The target, a predicted nucleotidyltransferase, had the sequence: MSRIEQLNRELTRIVEVLIKEYQPEKIILFGSLATNQINEWSDIDLIVIKDTDKSFYERLEEVVKLAKPTIGTNIIVYIPKEIEEIKESMFYVEEILKKGKVIYERSKTMA

The starting binder, an antibody Fv, had the sequence: VH: QVQLQESGPGLVKPSQTLSLTCSFSGFPGTYAYAEVGWIRQPSGKGLEWLAYINSVFPAVYNPSLKSRLTISKDTSKNQVSLKITSVTAADTAVYFCARTENFAFAYWGQGTLVTVSS VL: DIQMTQSTSSLSASVGDRVTITCRASQRIDNDLAWYQQKPGKAVKLLIYYASRLQSGVPSRFSGSGSGTDYTLTISSLQQEDFATYFCQQYYSDQRTFGQGTKLEIK

Co-folded model of the target and the binder:
């Protein structure tokens, strides 16, 4: 199986698990996969936004236990308030807003 | 309720380009990188996979048809499109879109008939 | 390119019968195999994925088995609603390929 196929399978698996079992507000892909600079050393880089009262480290631990990555994967879990704090930072603007891809966003449900 | 719906022209003349659209509804959010494929079935025949896309990785095409196929997505509309150029009578079929779960095609549309005729 | 062969194109059976449908891959596919059901006028339905895992909402009378190149779909006690065409499909490679289909008809 090619590296591209391996990354595709792993990204798909992780995202489906998180949508189903973690139920985040949003998942954003960043890094080399988001910019189509895919190579044999590419990692999966994800921002997960989840409205929760758990600490930063508890959120990370929970997500990693669910995802069980088999390829290099970096996950950062923010709550919406934390996004408001960083949304004008150079990292967020350049790497997430400009170069990132929103791969999942929970829609507002019409009751 | 998860639903996929194909939209197509019904009738296309030979040598023209066939354009199809797949729309999604009932999912609990926008999943822009979900894997969506196109499958066709000529009357009385089996299923033939055409292409799939998830928008992070290169689109994958059936090699026997690759030169005539283009799959693309419109992230703003939860839609995936397929174009088939230079159609002939052999392209007359029911066209399905389907979305994967666990890498299998878990959700299918009802299909749309496309007839290639003068 | 991985070819999928369903050697039986049509099979006749009665309600209550145990039915087995076979599928052979041209190379080993590591259980990356799905089974689908198609009825006229209805959407295609996924039954089995990863050779043996039952899709949510599918009756337990359906089961899948096999490994390597040889795979089977079994219906343990055929019901009236099970008369349909059944397709196998491999997803081991990025080239998704279907078997030709097996039509299950009432005897």
């Amino acid at each position: 199986m090619s590296r591209i196929e391996q990354l595709n399978r792993e990204l798909t698996r992780i995202v489906e698990v998180l949508i189903k079992e973690y139920q985040p507000e949003k998942i954003i892909l960043f890094g080399s996969l988001a910019t189509n600079q895919i190579n044999e050393w590419s990692d999966i880089d994800l921002i997960v936004i989840k409205d929760t009262d758990k600490s930063f480290y508890e959120r990370l631990e929970e997500v990693v236990k669910l995802a069980k990555p088999t390829i290099g994967t970096n996950i950062i879990v923010y709550i919406p308030k934390e996004i408001e704090e960083i949304k004008e930072s150079m990292f967020y603007v350049e790497e997430i807003l400009k170069k990132g891809k929103v791969i999942y966003e929970r829609s507002k449900t019409m009751a | 309720q998860v639903q996929l719906q194909e939209s197509g022209p019904g009738l296309v003349k030979p040598s023209q380009t066939l354009s199809l659209t797949c729309s999604f509804s009932g999912f609990p959010g926008t999943y822009a990188y979900a894997e969506v494929g196109w499958i066709r079935q000529p009357s009385g025949k089996g299923l033939e996979w055409l292409a799939y896309i998830n928008s992070v990785f290169p689109a994958v095409y059936n090699p026997s048809l690759k030169s005539r196929l283009t799959i693309s997505k419109d992230t703003s509309k939860n839609q995936v499109s397929l174009k088939i150029t230079s159609v002939t009578a052999a392209d007359t079929a029911v066209y399905f879109c389907a979305r994967t779960e666990n890498f299998a095609f878990a959700y299918w549309g009802q299909g749309t008939l496309v007839t290639v005729s003068s | 390119d991985i070819q999928m062969t369903q050697s039986t194109s049509s099979l006749s059976a009665s309600v209550g019968d145990r039915v087995t449908i076979t599928c052979r891959a041209s190379q080993r596919i590591d259980n990356d195999l799905a089974w689908y059901q198609q009825k006229p006028g209805k959407a295609v339905k996924l039954l089995i994925y990863y050779a043996s895992r039952l899709q949510s909402g599918v009756p337990s009378r359906f089961s899948g088995s096999g490994s390597g190149t040889d795979y089977t779909l079994t219906i343990s006690s055929l019901q009236q609603e099970d008369f349909a065409t059944y397709f196998c499909q491999q997803y081991y490679s990025d080239q998704r390929t279907f078997g030709q289909g097996t039509k299950l008809e009432i005897k």

All structures and binding effects described here came from computation, and none was measured. Residues are numbered sequentially along each chain, and those of the antibody are marked heavy or light.

The site combined the target's N-terminal helix, from Ile4 to Ile19, with a strand running from Lys101 to Arg106. In the starting model, CDR-H1 paired with that strand through backbone hydrogen bonds, while heavy Val56 and Phe57 of CDR-H2 lay against a largely hydrophobic patch. CDR-H3 met the helix at Arg9, Thr12 and Glu16, and the light chain met it at Glu5 and Arg9. Each trial was made from, and compared with, the best design so far, called the incumbent.

## Trial 1: heavy P58F

Heavy Pro58, a CDR-H2 residue with no consistent target contact, was replaced by phenylalanine. The variant was inferior by the score. Its binding geometry was uncertain, but proline restricts the backbone and may have helped to position the neighbouring heavy Phe57.

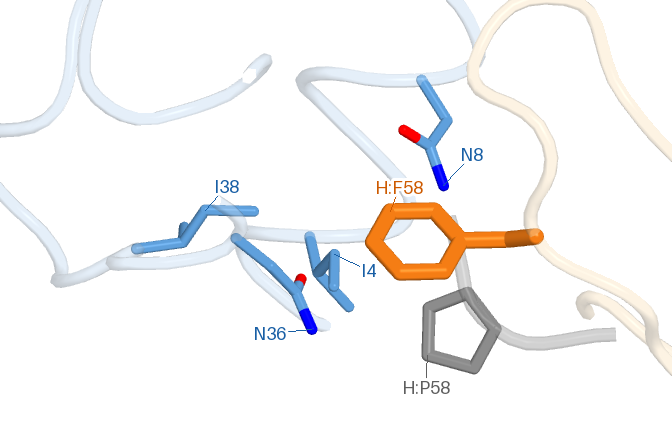
Heavy P58F, with the old side chain in gray, the new one in orange, and target Ile4, Asn8, Asn36 and Ile38 in blue. Only one of the repeated predictions is pictured each time, with dashes for its possible hydrogen bonds; the discussion ignores those that don't recur across predictions.

## Trial 2: light D94L

Light Asp94 in CDR-L3 rested against target Glu5 and hydrogen-bonded to it through the backbone, bringing like charges close together. Leucine, of similar size but uncharged, proved inferior by the score. No reliable model of the complex emerged. Any relief of repulsion was perhaps outweighed by placing a hydrophobic group in polar surroundings.

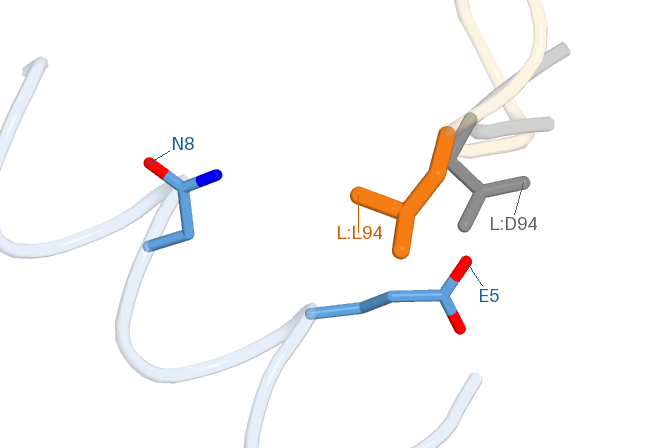
Light D94L beside target Glu5 and Asn8.

## Trial 3: heavy S55W

Tryptophan replaced heavy Ser55 in CDR-H2, whose backbone formed a hydrogen bond with target Lys101. By the score, the result was inferior to the incumbent. The new side chain could not be placed with confidence, though a large indole may have been hard to accommodate where the loop approached the strand.

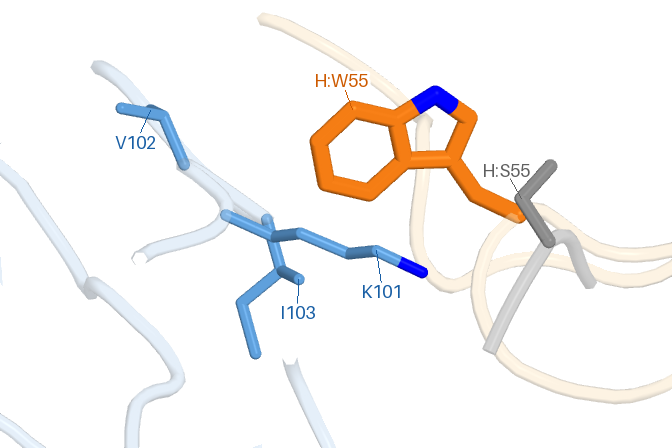
Heavy S55W with target Lys101, Val102 and Ile103.

## Trial 4: heavy G29R

Heavy Gly29 in CDR-H1, which only grazed the target from Tyr104 to Ser107, became arginine. This replacement was inferior by the score, and its contacts remained unresolved. Glycine's small size and backbone freedom plausibly helped the loop to follow the strand.

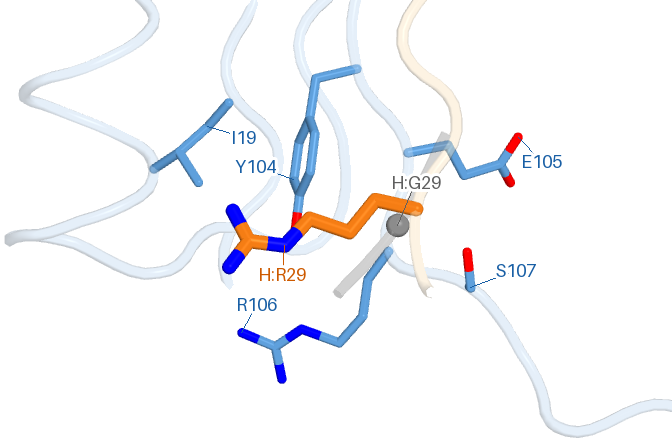
Heavy G29R near target Ile19 and the stretch from Tyr104 to Ser107.

## Trial 5: light D32T

Light Asp32 in CDR-L1 formed a salt bridge with target Arg9. Exchanging it for threonine gave a design that was inferior by the score. The prediction settled on no clear arrangement, but a neutral threonine cannot supply the countercharge to arginine, which was the likely cost.

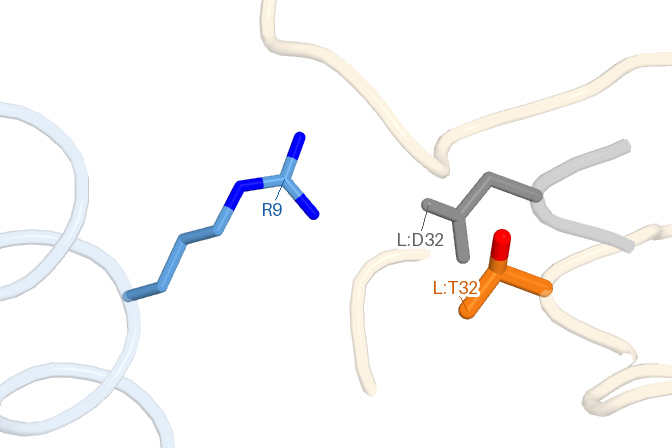
Light D32T and target Arg9.

## Trial 6: heavy N54Y and S55E

In CDR-H2, tyrosine replaced heavy Asn54, which hydrogen-bonded to target Asn8, and glutamate replaced heavy Ser55, whose backbone bonded to target Lys101. The pair was inferior by the score and yielded no dependable structure. Larger side chains may have disturbed these polar contacts, although neither replacement could be blamed individually.

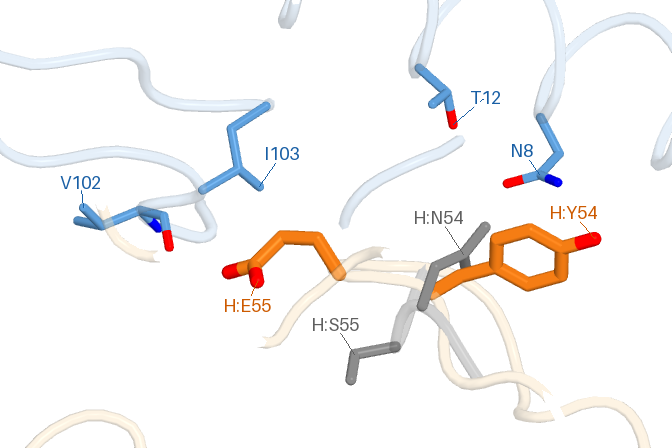
Heavy N54Y and S55E with target Asn8, Thr12, Val102 and Ile103.

## Trial 7: heavy P58W

This trial put tryptophan in place of heavy Pro58, which had no lasting contact with the target. The incumbent remained superior by the score, and the variant's placement was uncertain. The similar results for phenylalanine and tryptophan suggested that proline's effect on loop shape was worth more than added aromatic surface.

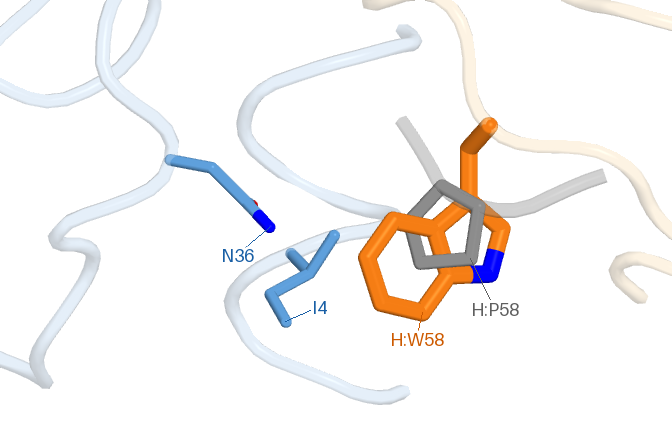
Heavy P58W near target Ile4 and Asn36.

## Trial 8: heavy F57L

Heavy Phe57 in CDR-H2 nestled among target Ile4, Leu7, Asn8 and Ile38. Its replacement by leucine was far inferior by the score. Without a trustworthy model the cause could only be inferred: leucine is also hydrophobic, but probably lacked the breadth to cover this patch.

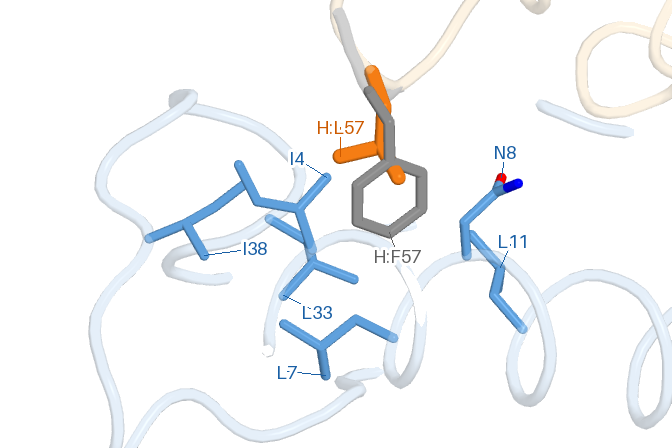
Heavy F57L among target Ile4, Leu7, Asn8, Leu11, Leu33 and Ile38.

## Trial 9: heavy F57H

Histidine was next substituted for heavy Phe57, facing the same patch around target Ile4, Leu7 and Ile38. By the score it was inferior by a wide margin. Its contacts could not be established, but a smaller, polar ring would be expected to suit these aliphatic residues poorly. The position appeared to need both size and hydrophobicity.

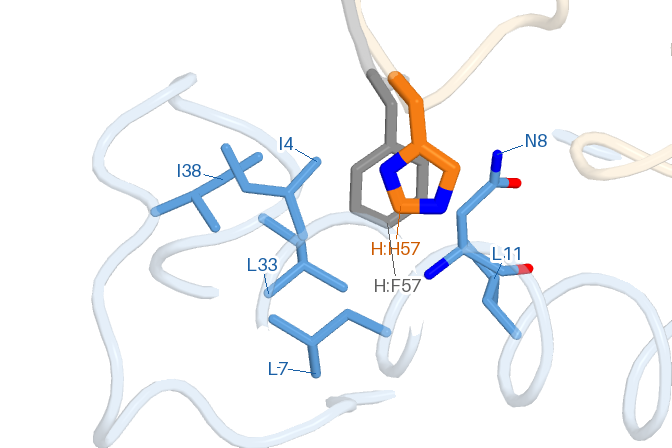
Heavy F57H, laid onto the earlier design's pose, with target Ile4, Leu7, Asn8, Leu11, Leu33 and Ile38.

## Trial 10: heavy P28S and S55I

Heavy Pro28 in CDR-H1 became serine, and heavy Ser55 in CDR-H2 became isoleucine. Their backbones had hydrogen-bonded to target Tyr104 and Lys101, respectively. The combination was inferior by the score, leaving the starting design as the incumbent. The complex was poorly defined, and a looser CDR-H1, crowding in CDR-H2, or both could have been responsible.

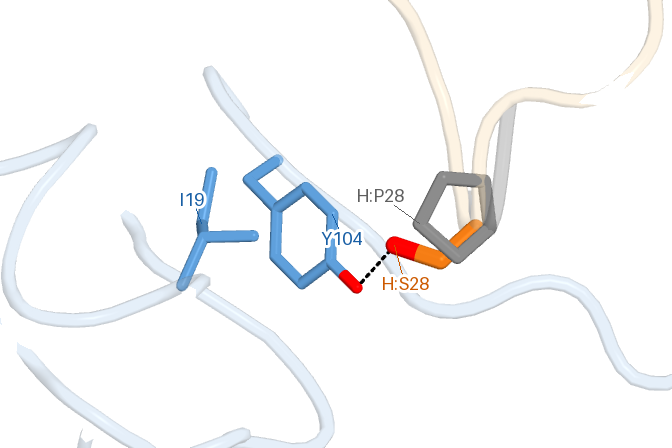
Heavy P28S with target Ile19 and Tyr104.

## Trial 11: heavy A32S and Y52H

Serine replaced heavy Ala32 in CDR-H1, which touched target Ile103 and paired with its backbone. Histidine replaced heavy Tyr52 in CDR-H2, which had no persistent target contact. The variant was superior by the score and became the incumbent, carrying both replacements forward.

Heavy Ser32 kept the backbone pairing, and its hydroxyl bonded to the main chain of target Val102 and Ile103. Heavy Tyr33 gained contact with target Val15, Glu16 and Ile19, while heavy His52 still did not engage the target. Firmer attachment to the strand was a plausible explanation, but the two replacements were not tested separately.

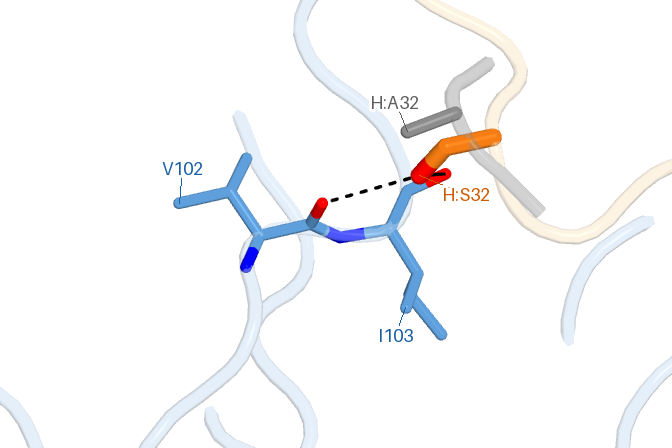
Heavy A32S beside target Val102 and Ile103.

## Trial 12: heavy F103W

Heavy Phe103 in CDR-H3, lying against target Arg9 and Thr12, was enlarged to tryptophan. The resulting design was inferior by the score. The indole retained those contacts and reached target Asn8, but CDR-H1 rearranged. Heavy Tyr33 left target Val15 and Glu16 and hydrogen-bonded to Asn8, heavy Tyr31 met Val15, and heavy Ser32 lost its side-chain bond to the Ile103 backbone. These indirect changes may have cost more than the larger ring contributed.

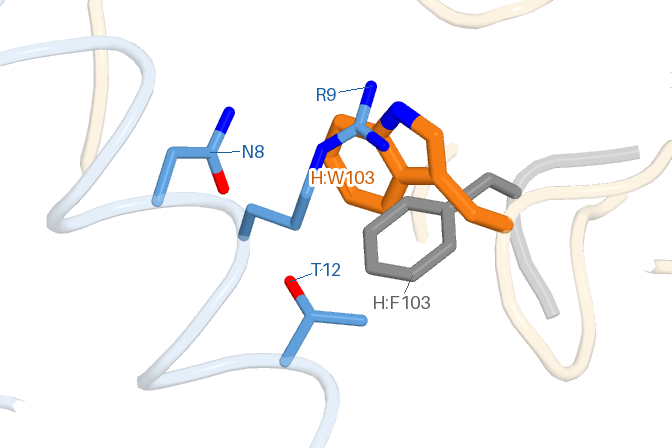
Heavy F103W against target Asn8, Arg9 and Thr12.

## Trial 13: heavy Y33N

Heavy Tyr33 in CDR-H1 touched target Thr12, Val15, Glu16, Ile19 and Ile103, and paired with the backbone of the last. Asparagine in its place was far superior by the score, and this variant became the incumbent.

Heavy Asn33 retained only the packing against target Ile103, and a hydrogen bond from heavy Glu35 to target Asn8 disappeared. However, heavy Tyr31 now lay against target Val15 and Glu16, and heavy Phe103 reached target Arg13. The smaller residue probably allowed its neighbours to settle onto the helix, so the many contacts of the old tyrosine had been a poor guide to its value.

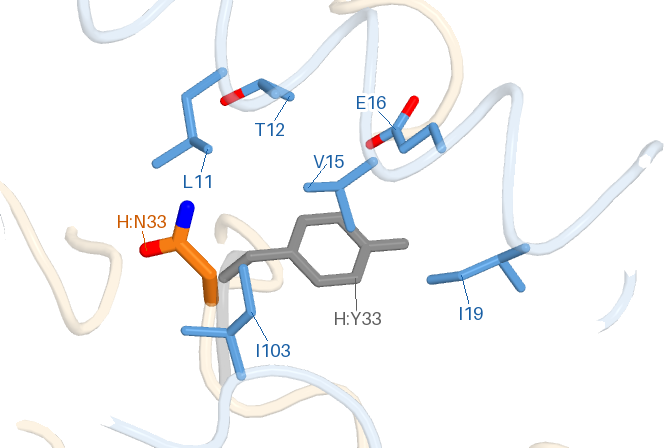
Heavy Y33N with target Leu11, Thr12, Val15, Glu16, Ile19 and Ile103.

## Trial 14: light Y91W

Light Tyr91 in CDR-L3, whose backbone hydrogen-bonded to target Arg9, was changed to tryptophan. Superior by the score, the variant took over as the incumbent. The bond to Arg9 persisted, while heavy Tyr31 gained a hydrogen bond to target Glu16 and the backbone of heavy Gly29 lost one to target Ser107. The local contacts did not explain the gain, which may have reflected a small shift in how the Fv sat.

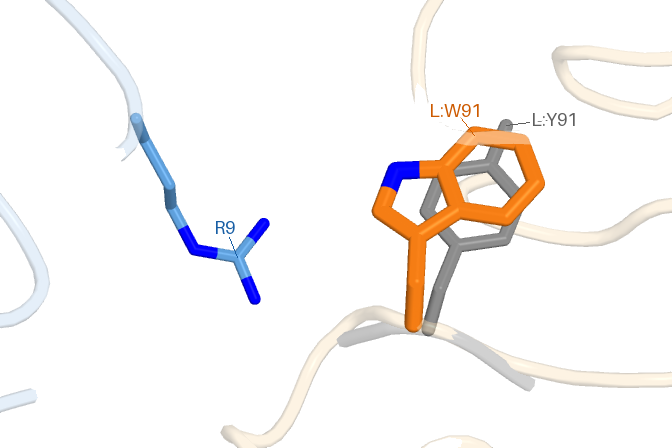
Light Y91W and target Arg9.

## Trial 15: heavy N33Y

Heavy Asn33, in contact with target Ile103, was returned to tyrosine, now in the presence of light Trp91. The score placed this variant as far inferior. Tyrosine again spread over target Thr12, Val15, Glu16, Ile19 and Ile103, whereas heavy Tyr31 lost its hold on Val15 and Glu16 and met target Tyr104. Hydrogen bonds regained by heavy Gly29 and Ser32 evidently did not compensate. The reversal supported the inference that the two tyrosines competed for the same part of the helix.

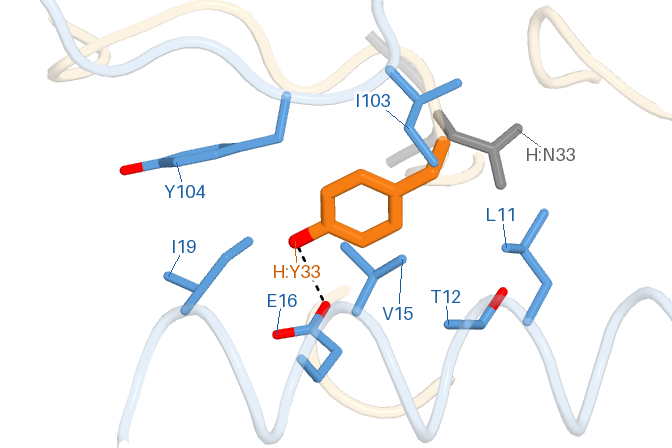
Heavy N33Y with target Leu11, Thr12, Val15, Glu16, Ile19, Ile103 and Tyr104.

## Trial 16: heavy P28L

Leucine replaced heavy Pro28, which in the incumbent shared a main-chain hydrogen bond with target Ser107. The two designs were about level by the score, and proline was retained. Leucine made the same bond, consistent with a contact that did not require the proline ring.

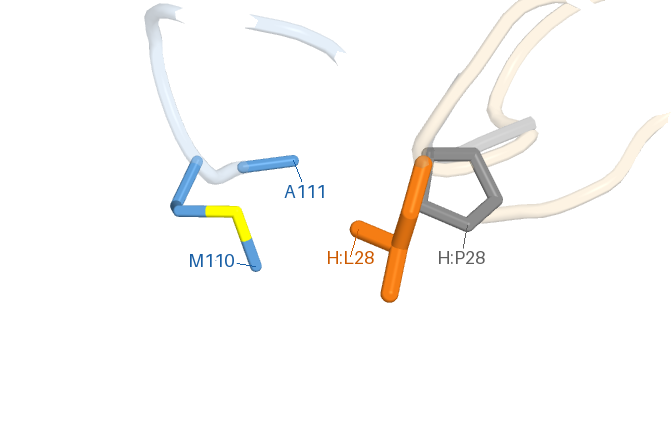
Heavy P28L near target Met110 and Ala111.

## Trial 17: heavy P28F and light Y92E

Phenylalanine replaced heavy Pro28, the backbone partner of target Ser107, and glutamate replaced light Tyr92 in CDR-L3, whose backbone bonded to target Arg9. Together they were far inferior by the score.

Both bonds were lost, as was that between heavy Tyr31 and target Glu16. Heavy Phe28 merely brushed target Tyr104, Arg106 and Ser107. Light Glu92 made only glancing contact with target Met1 and Arg9, forming no salt bridge despite its charge. Either replacement might have displaced its loop, and their effects could not be separated.

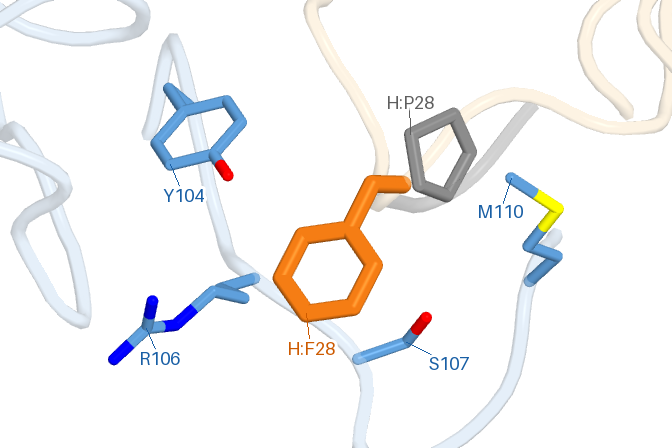
Heavy P28F with target Tyr104, Arg106, Ser107 and Met110.

## The best design and the target's preferences

The best design was the incumbent from trial 14, which carried heavy A32S, Y33N and Y52H together with light Y91W. It was far superior to the start by the score, and its interface was predicted with confidence.

Its sequence was: VH: QVQLQESGPGLVKPSQTLSLTCSFSGFPGTYSNAEVGWIRQPSGKGLEWLAHINSVFPAVYNPSLKSRLTISKDTSKNQVSLKITSVTAADTAVYFCARTENFAFAYWGQGTLVTVSS VL: DIQMTQSTSSLSASVGDRVTITCRASQRIDNDLAWYQQKPGKAVKLLIYYASRLQSGVPSRFSGSGSGTDYTLTISSLQQEDFATYFCQQWYSDQRTFGQGTKLEIK

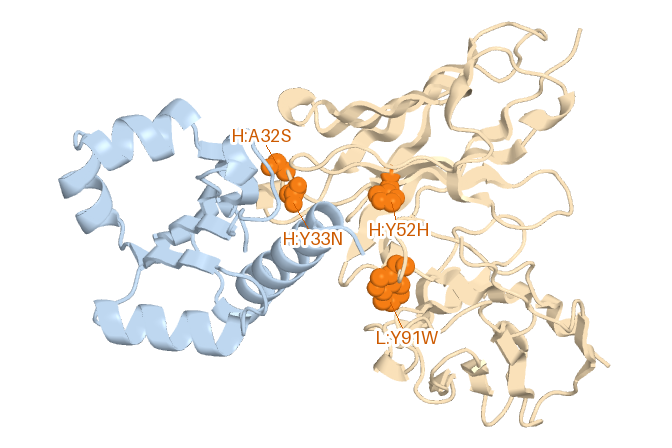
The whole final complex, with the target in pale blue, the binder in pale orange, and side chains that differ from the start as orange spheres.

The predictions favored a large hydrophobic ring at heavy position 57, where phenylalanine covered target Ile4, Leu7, Leu11, Leu33 and Ile38, and both leucine and histidine fell far short. Around it, heavy Val56 met target Leu11 and Leu29, and the preferred loop kept compact polar residues at heavy 54 and 55 and proline at heavy 58.

Along the target strand, the models favored backbone pairing through heavy Thr30 and Ser32, with glycine at heavy 29 and either proline or leucine at heavy 28. The benefit of heavy Ser32 was seen only together with heavy His52. A small side chain, asparagine, was strongly preferred at heavy 33, apparently leaving heavy Tyr31 room against target Val15, Glu16 and Ile19. Around target Arg9, the favored arrangement combined the negative charge of light Asp32, backbone hydrogen bonds from light Trp91 and Tyr92, and the ring of heavy Phe103.

The predictions argued against neutral replacements for the light-chain aspartates, as tried with D32T and D94L, and against added bulk at heavy 29, 33, 55, 58 and 103. Among the positions tested, only light 91 gained in predicted binding from a larger ring.